# Mutational analysis of a minibinder against a nucleotidyltransferase domain protein

A loop phenylalanine, set beside a cluster of aspartates, marks the site studied on this nucleotidyltransferase domain protein from Negativicutes. All structures and binding changes described here were predicted by computer, and none was measured experimentally.

Target sequence: MSKQTNVRENLESVIRVIQNSIDVKKIYLFGSYTDNTYTDDSDLDLCIVASLAGLRKIDILRKIRKAMMQDVDMPVDLLVYDDDEFNERVVSAATMEHKIAHEGVLLYEQ

Starting binder, 82 residues: QNLDGVPVSDEDVRAIVYDTMKKMSYFDLPIFNRLMELARRFAAGEKEVEKEIEEEDDQVVTLLFNKVRRRIRRLKRRLLRQ

Modelled complex:
């Protein structure tokens, strides 16, 4: 327990870090943790929908990863979208964004 | 442990890439082809691939390649132990 934080505790920490880092609208969990196909080497897959306010996605990702270093002790993969961008792309069934919105788990909504 | 010289067949690389995309319930032929190109070069030990992925514009490609890279490393480790 003290040396290994469970998935729920890590998710709570990541959500808090993201909320403190950007004006987040939604956070989805997707990938192997949603259907129990994960392994010991699997990352948590999270999709962040936010108001980017002209910031570059790479800069936002770096900020969030830096903030996670102290509070999160499992690997996390992140996708970041501006709210308008995500809503536009999610309409088409051919996109990853559509799969995330329809098959993922909504962890946070503003 | 040095994994650069461990041989991995093109068939194994293709299976890893395909299965990685299948597990995400997602398939896009341009992304599959990009992943195959990166994965073959990574499996062959090309060091330039790591710098290319750092500069990749498509975050979906980067996310999927990170998963593929881990699976290739795991396969190479299994082959060394046989």

Each candidate was made from the best design so far and compared with it. Residues belong to the binder unless assigned to the target.

## 1. Q59A/R70F/R74K

In helix 4, Q59 lay against target L79 and hydrogen-bonded to the backbone of target V80, while R70 and R74 formed salt bridges with target D43 and D41, respectively. For the binder carrying Q59A/R70F/R74K, predicted association was strongly disfavored relative to the start. No reliable complex emerged, perhaps because both the amide at 59 and the charge at 70 were gone.

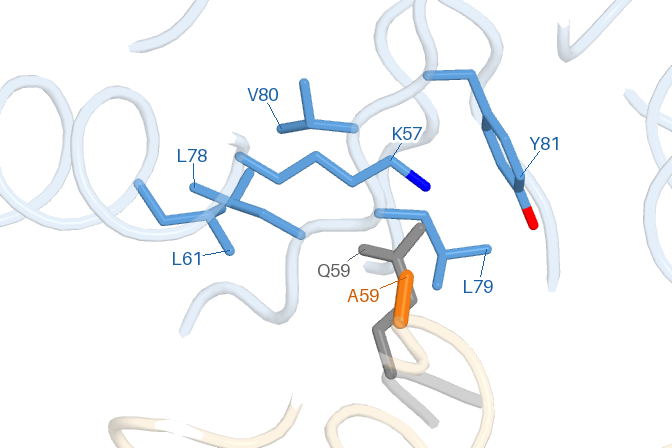
Q59A near target L79 and V80, with the old side chain gray, the new one orange and target residues blue. Each close-up shows one of several predicted models, with close polar atoms joined by dashes; only those that persist from model to model count as bonds in the text.

## 2. Y26N/L38K/Q59E

Loop residue Y26 rested on target T95 and M96, L38 in helix 2 had no persistent contact, and Q59 bonded to target V80. For modelled binding, these mutations were highly detrimental. The binder's placement was uncertain, but glutamate lacks the amide hydrogens that glutamine can offer a backbone carbonyl.

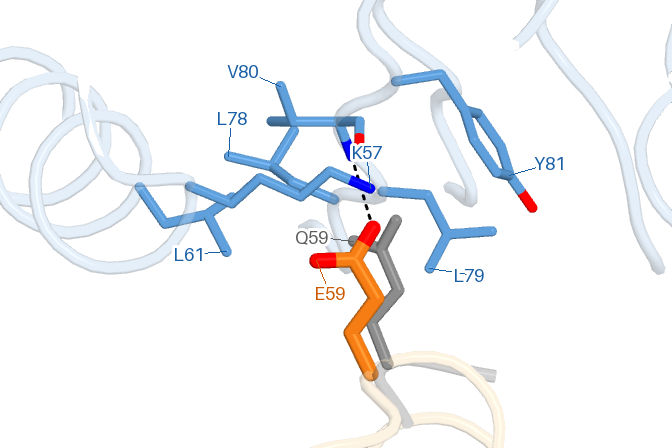
Q59E near target L79 and V80.

## 3. M24S/Q59W/L63Y

M24 in helix 1 touched target F30 and G31, Q59 met target L79 and V80, and L63 in helix 4 covered target F30, D77 and L79. The variant's predicted affinity came out behind the start. Its position was unresolved, so lost packing at 24 and crowding by the new rings remained conjectures.

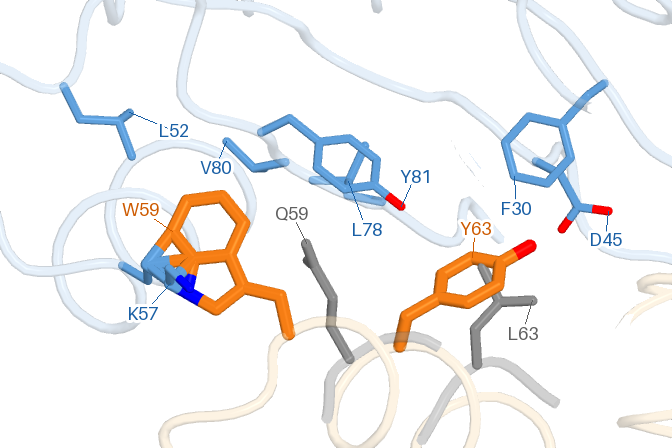
Q59W/L63Y near target F30, D45, K57 and V80.

## 4. Q59E/L63P/N66R

Q59 and L63 both leaned on target L79, while N66, further along helix 4, grazed target D77. With these mutations, computed association was heavily disfavored. No dependable arrangement was found, and proline may have distorted the main contact helix.

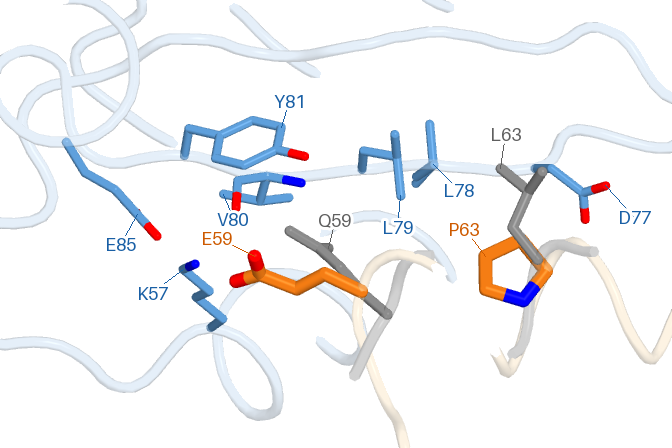
Q59E/L63P superposed on the earlier design's pose, near target D77, L79 and V80.

## 5. Y26Q/Q59F/R74E

Y26 contacted target T95 and M96, Q59 bonded to target V80, and R74 paired with target D41. The set was predicted to be very detrimental to binding. Contacts could not be assigned, although the reversed charge at 74 would plausibly repel the aspartate.

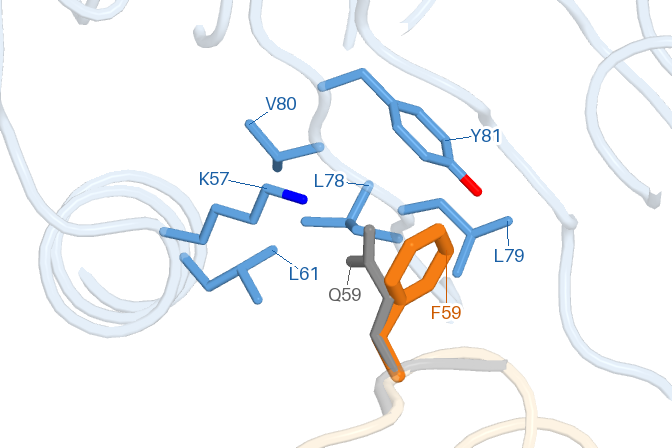
Q59F superposed on the earlier design's pose, near target K57, L79 and V80.

## 6. Q59I/K67F

Q59 engaged target L79 and V80, and K67 in helix 4 bridged target D45 and D77. The variant's expected affinity fell far behind the start. Its geometry was uncertain, but nonpolar side chains could supply neither the hydrogen bond nor the salt bridges.

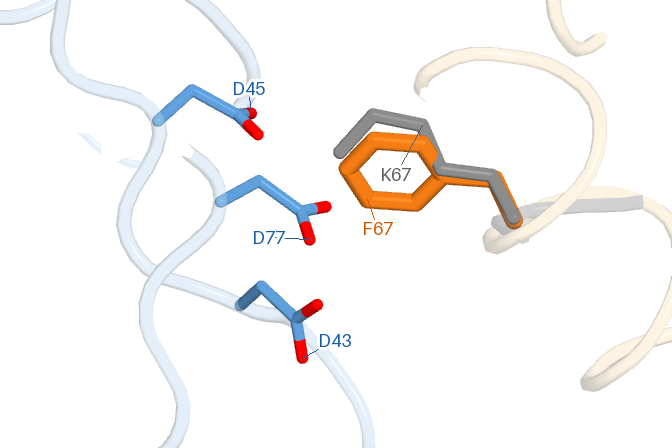
K67F superposed on the earlier design's pose, near target D43, D45 and D77.

## 7. M24L/Y26N

M24 lay against target F30 and G31, and Y26 against target T95 and M96. With M24L/Y26N, predicted association was about on par with the start, which was retained. L24 kept target F30, N26 hydrogen-bonded to the backbone of target A94, and S25 settled onto target M96. The new contacts may have offset the missing ring.

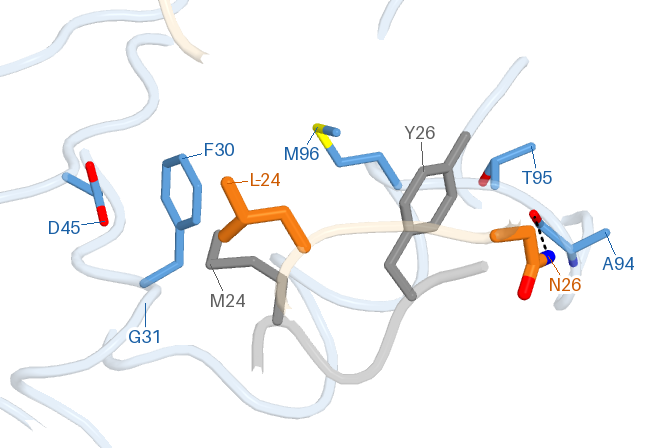
M24L/Y26N near target F30, A94 and M96.

## 8. L63F/L64F/N66R

L63 covered target F30, D77 and L79, its neighbor L64 had no stable partner, and N66 brushed target D77. For predicted binding, L63F/L64F/N66R was beneficial, and this became the best design so far.

F63 kept the leucine's contacts and added target D45, while F64 remained unengaged. R66 paired with target D77 and lay against target R65 despite their like charges. Elsewhere, E54 gained a backbone hydrogen bond to target R62, and V60 left target M96. Broader packing and added charge near the aspartates probably helped, though their effects were not separated.

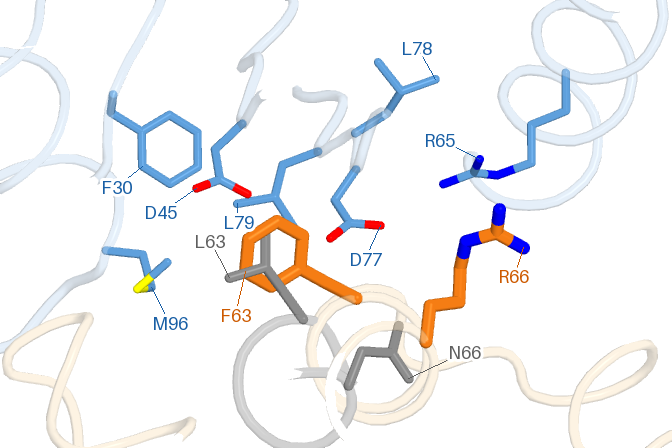
L63F/N66R near target F30, D45, R65 and D77.

## 9. D57Q/F63Y/K67H

Loop residue D57 skimmed target R56 and I58, F63 occupied the patch around target F30 and L79, and K67 bridged target D43, D45 and D77. The variant's computed affinity came out far behind the best design so far. No trustworthy complex resulted. Mostly uncharged histidine probably suited the aspartates poorly, and the tyrosine hydroxyl may have been hard to bury.

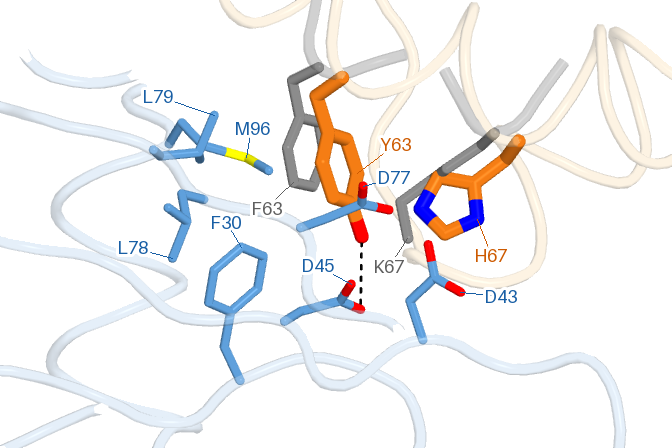
F63Y/K67H near target F30, D43, D45 and D77.

## 10. S25Y/K67F

Loop residue S25 touched target K99 and bonded to it through its own backbone, while K67 faced the target aspartates. For this binder, modelled association was strongly disfavored. Its placement was unclear, but a ring at 67 would leave the acidic cluster short of a countercharge.

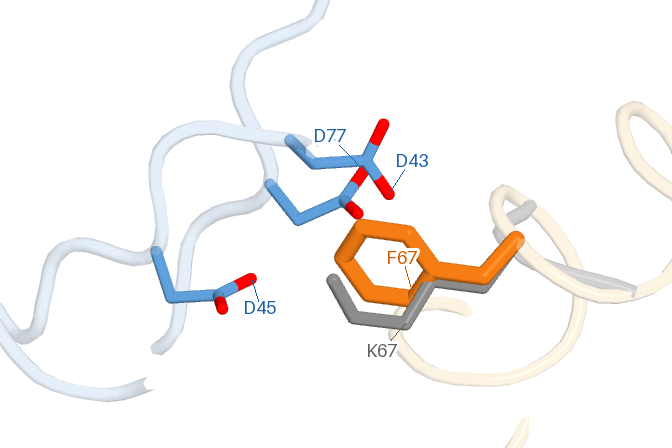
K67F superposed on the earlier design's pose, near target D43, D45 and D77.

## 11. Q59I/F63R

Q59 bonded to target V80, and F63 spanned target F30, D45, D77 and L79. The pair of mutations was highly detrimental to predicted binding. No contacts could be read with confidence, though the result hinted that arginine could not replace the ring's packing, even near aspartates.

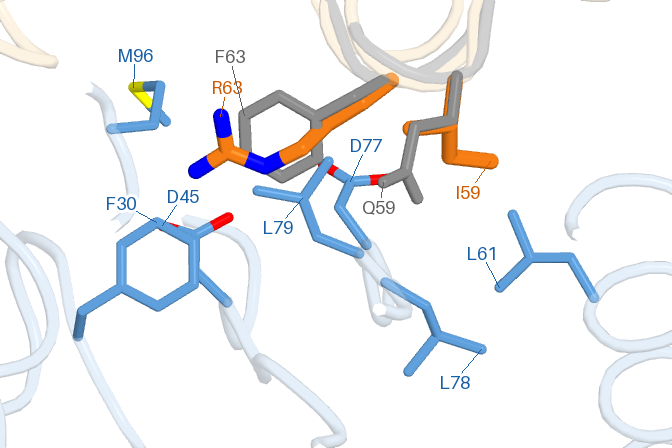
Q59I/F63R superposed on the earlier design's pose, near target F30, D77 and L79.

## 12. S25Y/F63K/K67N

S25 met target K99, F63 lay over target F30 and L79, and K67 paired with the target aspartates. The variant's expected affinity trailed by a wide margin. The complex was poorly defined, possibly because both the ring at 63 and the charge at 67 were removed.

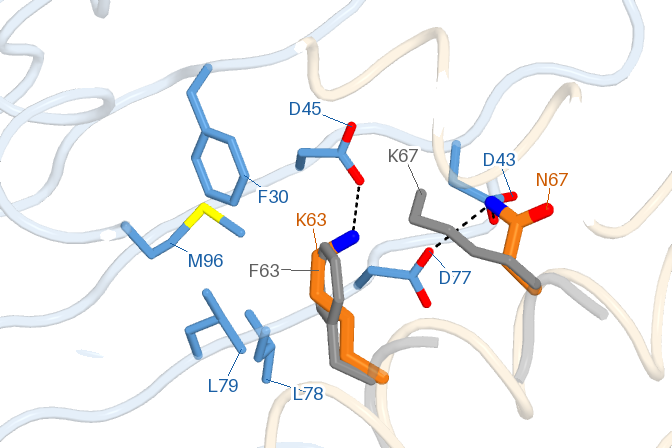
F63K/K67N near target F30, D45, D77 and L79.

## 13. M24L/D57E

M24 contacted target F30, G31 and D45, whereas D57 only grazed target R56 and I58. With M24L/D57E, predicted association was favored, and both mutations were carried forward. L24 touched only target F30, and E57 formed a salt bridge with target R56. Glutamate's longer reach was a likely reason, although neither mutation was tested alone.

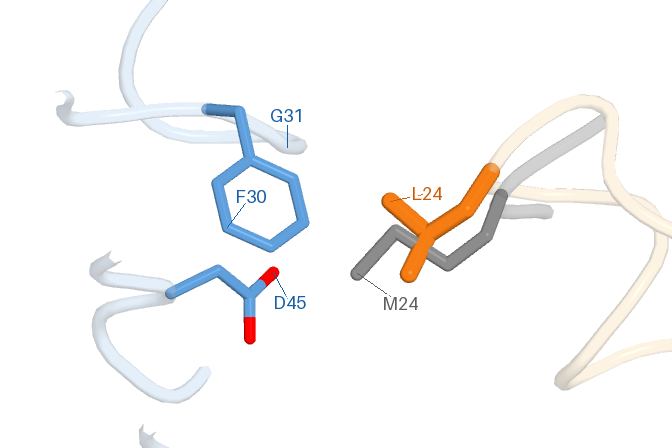
M24L near target F30, G31 and D45.

## 14. S25D/T62V/F63L

S25 now only brushed target K99, T62 in helix 4 had no lasting contact, and F63 covered target F30, D45, D77, L78 and L79. For modelled binding, the set was detrimental. L63 reached only target D77 and L79, and V62 stayed unengaged. D25 paired with target K99 but approached target E103. Reduced packing and this repulsion may have outweighed the new salt bridge.

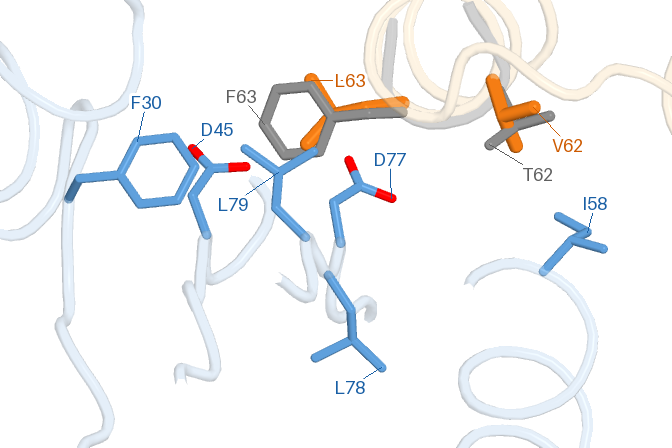
T62V/F63L near target F30, I58, D77 and L79.

## 15. E54W/Q59L/R74W

The backbone of E54 in helix 3 bonded to target R62, Q59 engaged target L79 and V80, and R74 paired with target D41. The variant's predicted affinity came out far behind. W54 added packing against target R62, but L59 touched only target K57, and W74 offered target D41 just a hydrogen bond. Added bulk apparently did not repay the lost polar interactions at 59 and 74.

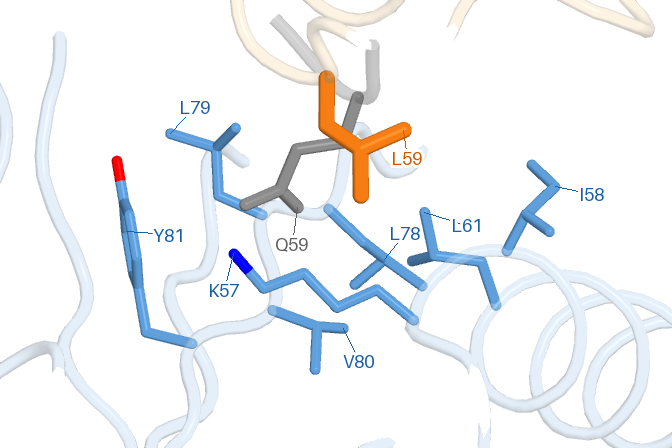
Q59L near target K57, L79 and V80.

## 16. Q59W/R66D/R74Y

Q59 bonded to target V80, while R66 and R74 paired with target D77 and D41, respectively. With these mutations, computed association was heavily disfavored. W59 lay against target K57, L61 and V80 without the hydrogen bond, and Y74 had no regular partner. D66 paired with target R65 but sat close to target D77. A poorer charge match to the aspartates probably contributed.

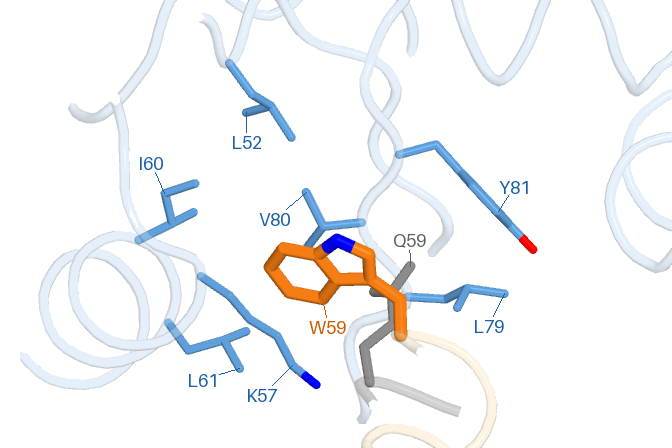
Q59W near target K57, L61 and V80.

## 17. E54Y/R66Y/R70K

E54 bonded to target R62, R66 met target R65 and D77, and R70 bridged target D43 and D77 while touching target P75. The set was very detrimental to expected binding. Y54 engaged target R62 more fully, but Y66 scarcely reached the target. K70 met only target D41 and D43, and K67 lost target D43. The thinner salt-bridge network was a plausible cause.

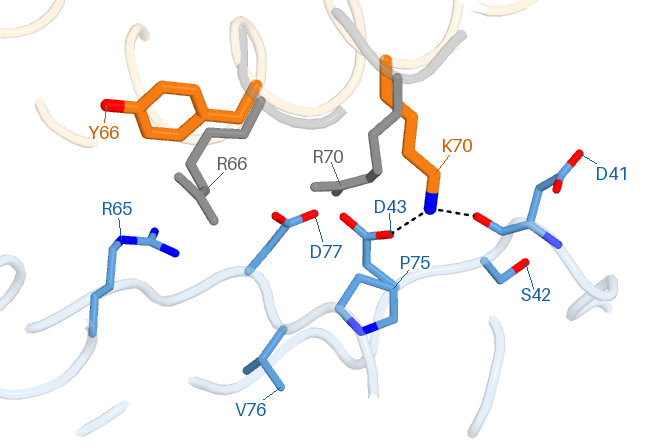
R66Y/R70K near target D41, D43, R65 and D77.

## 18. D19N/S25G/V61L

D19 in helix 1 and V61 in helix 4 lacked persistent contacts, and S25 grazed target K99. The variant's predicted affinity came out ahead, and it was adopted. The mutated positions gained no contacts, but R71 paired with target D43 while R66 lost its salt bridge to target D77. These shifts did not clearly explain the gain.

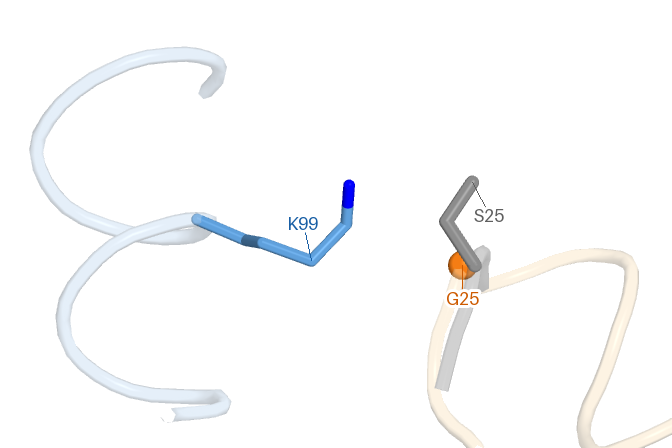
S25G near target K99.

## Final design and site preferences

Candidate 18 was the best overall and was predicted to bind far better than the start, with a confidently modelled interface. It carried D19N/M24L/S25G/D57E/V61L/L63F/L64F/N66R.

Final sequence: QNLDGVPVSDEDVRAIVYNTMKKLGYFDLPIFNRLMELARRFAAGEKEVEKEIEEEEDQVLTFFFRKVRRRIRRLKRRLLRQ

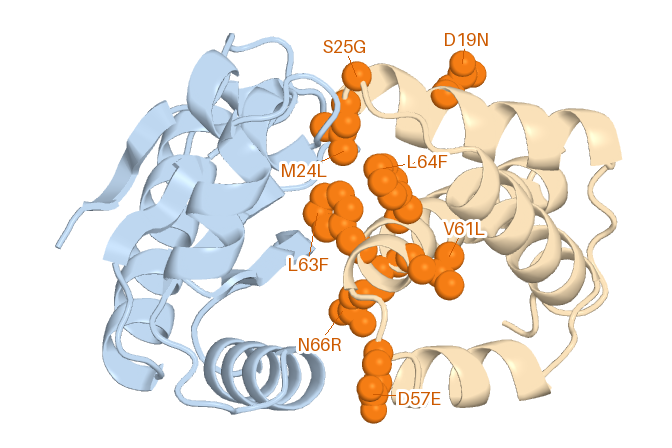
The final complex, with the target pale blue, the binder pale orange and side chains that differ from the start as orange spheres.

Because mutations always came in groups, preferences at single positions were inferred. The predictions favored an interface carried by helix 4, with glutamine at 59 bonding to the backbone of target V80 and phenylalanine at 63 spread over target F30 and L79. They also favored lysine at 67 and arginines at 70, 71 and 74 facing the cluster of target D41, D43, D45 and D77, with arginine at 66 nearby. At the edges, glutamate at 57 suited target R56, leucine at 24 sufficed against target F30, and Y26 and F64 rested on target M96, though Y26 appeared replaceable.

The predictions disfavored every combination that replaced Q59, put a smaller, charged, hydroxyl-bearing or helix-breaking residue at 63, or removed positive charge from the face turned toward the aspartates.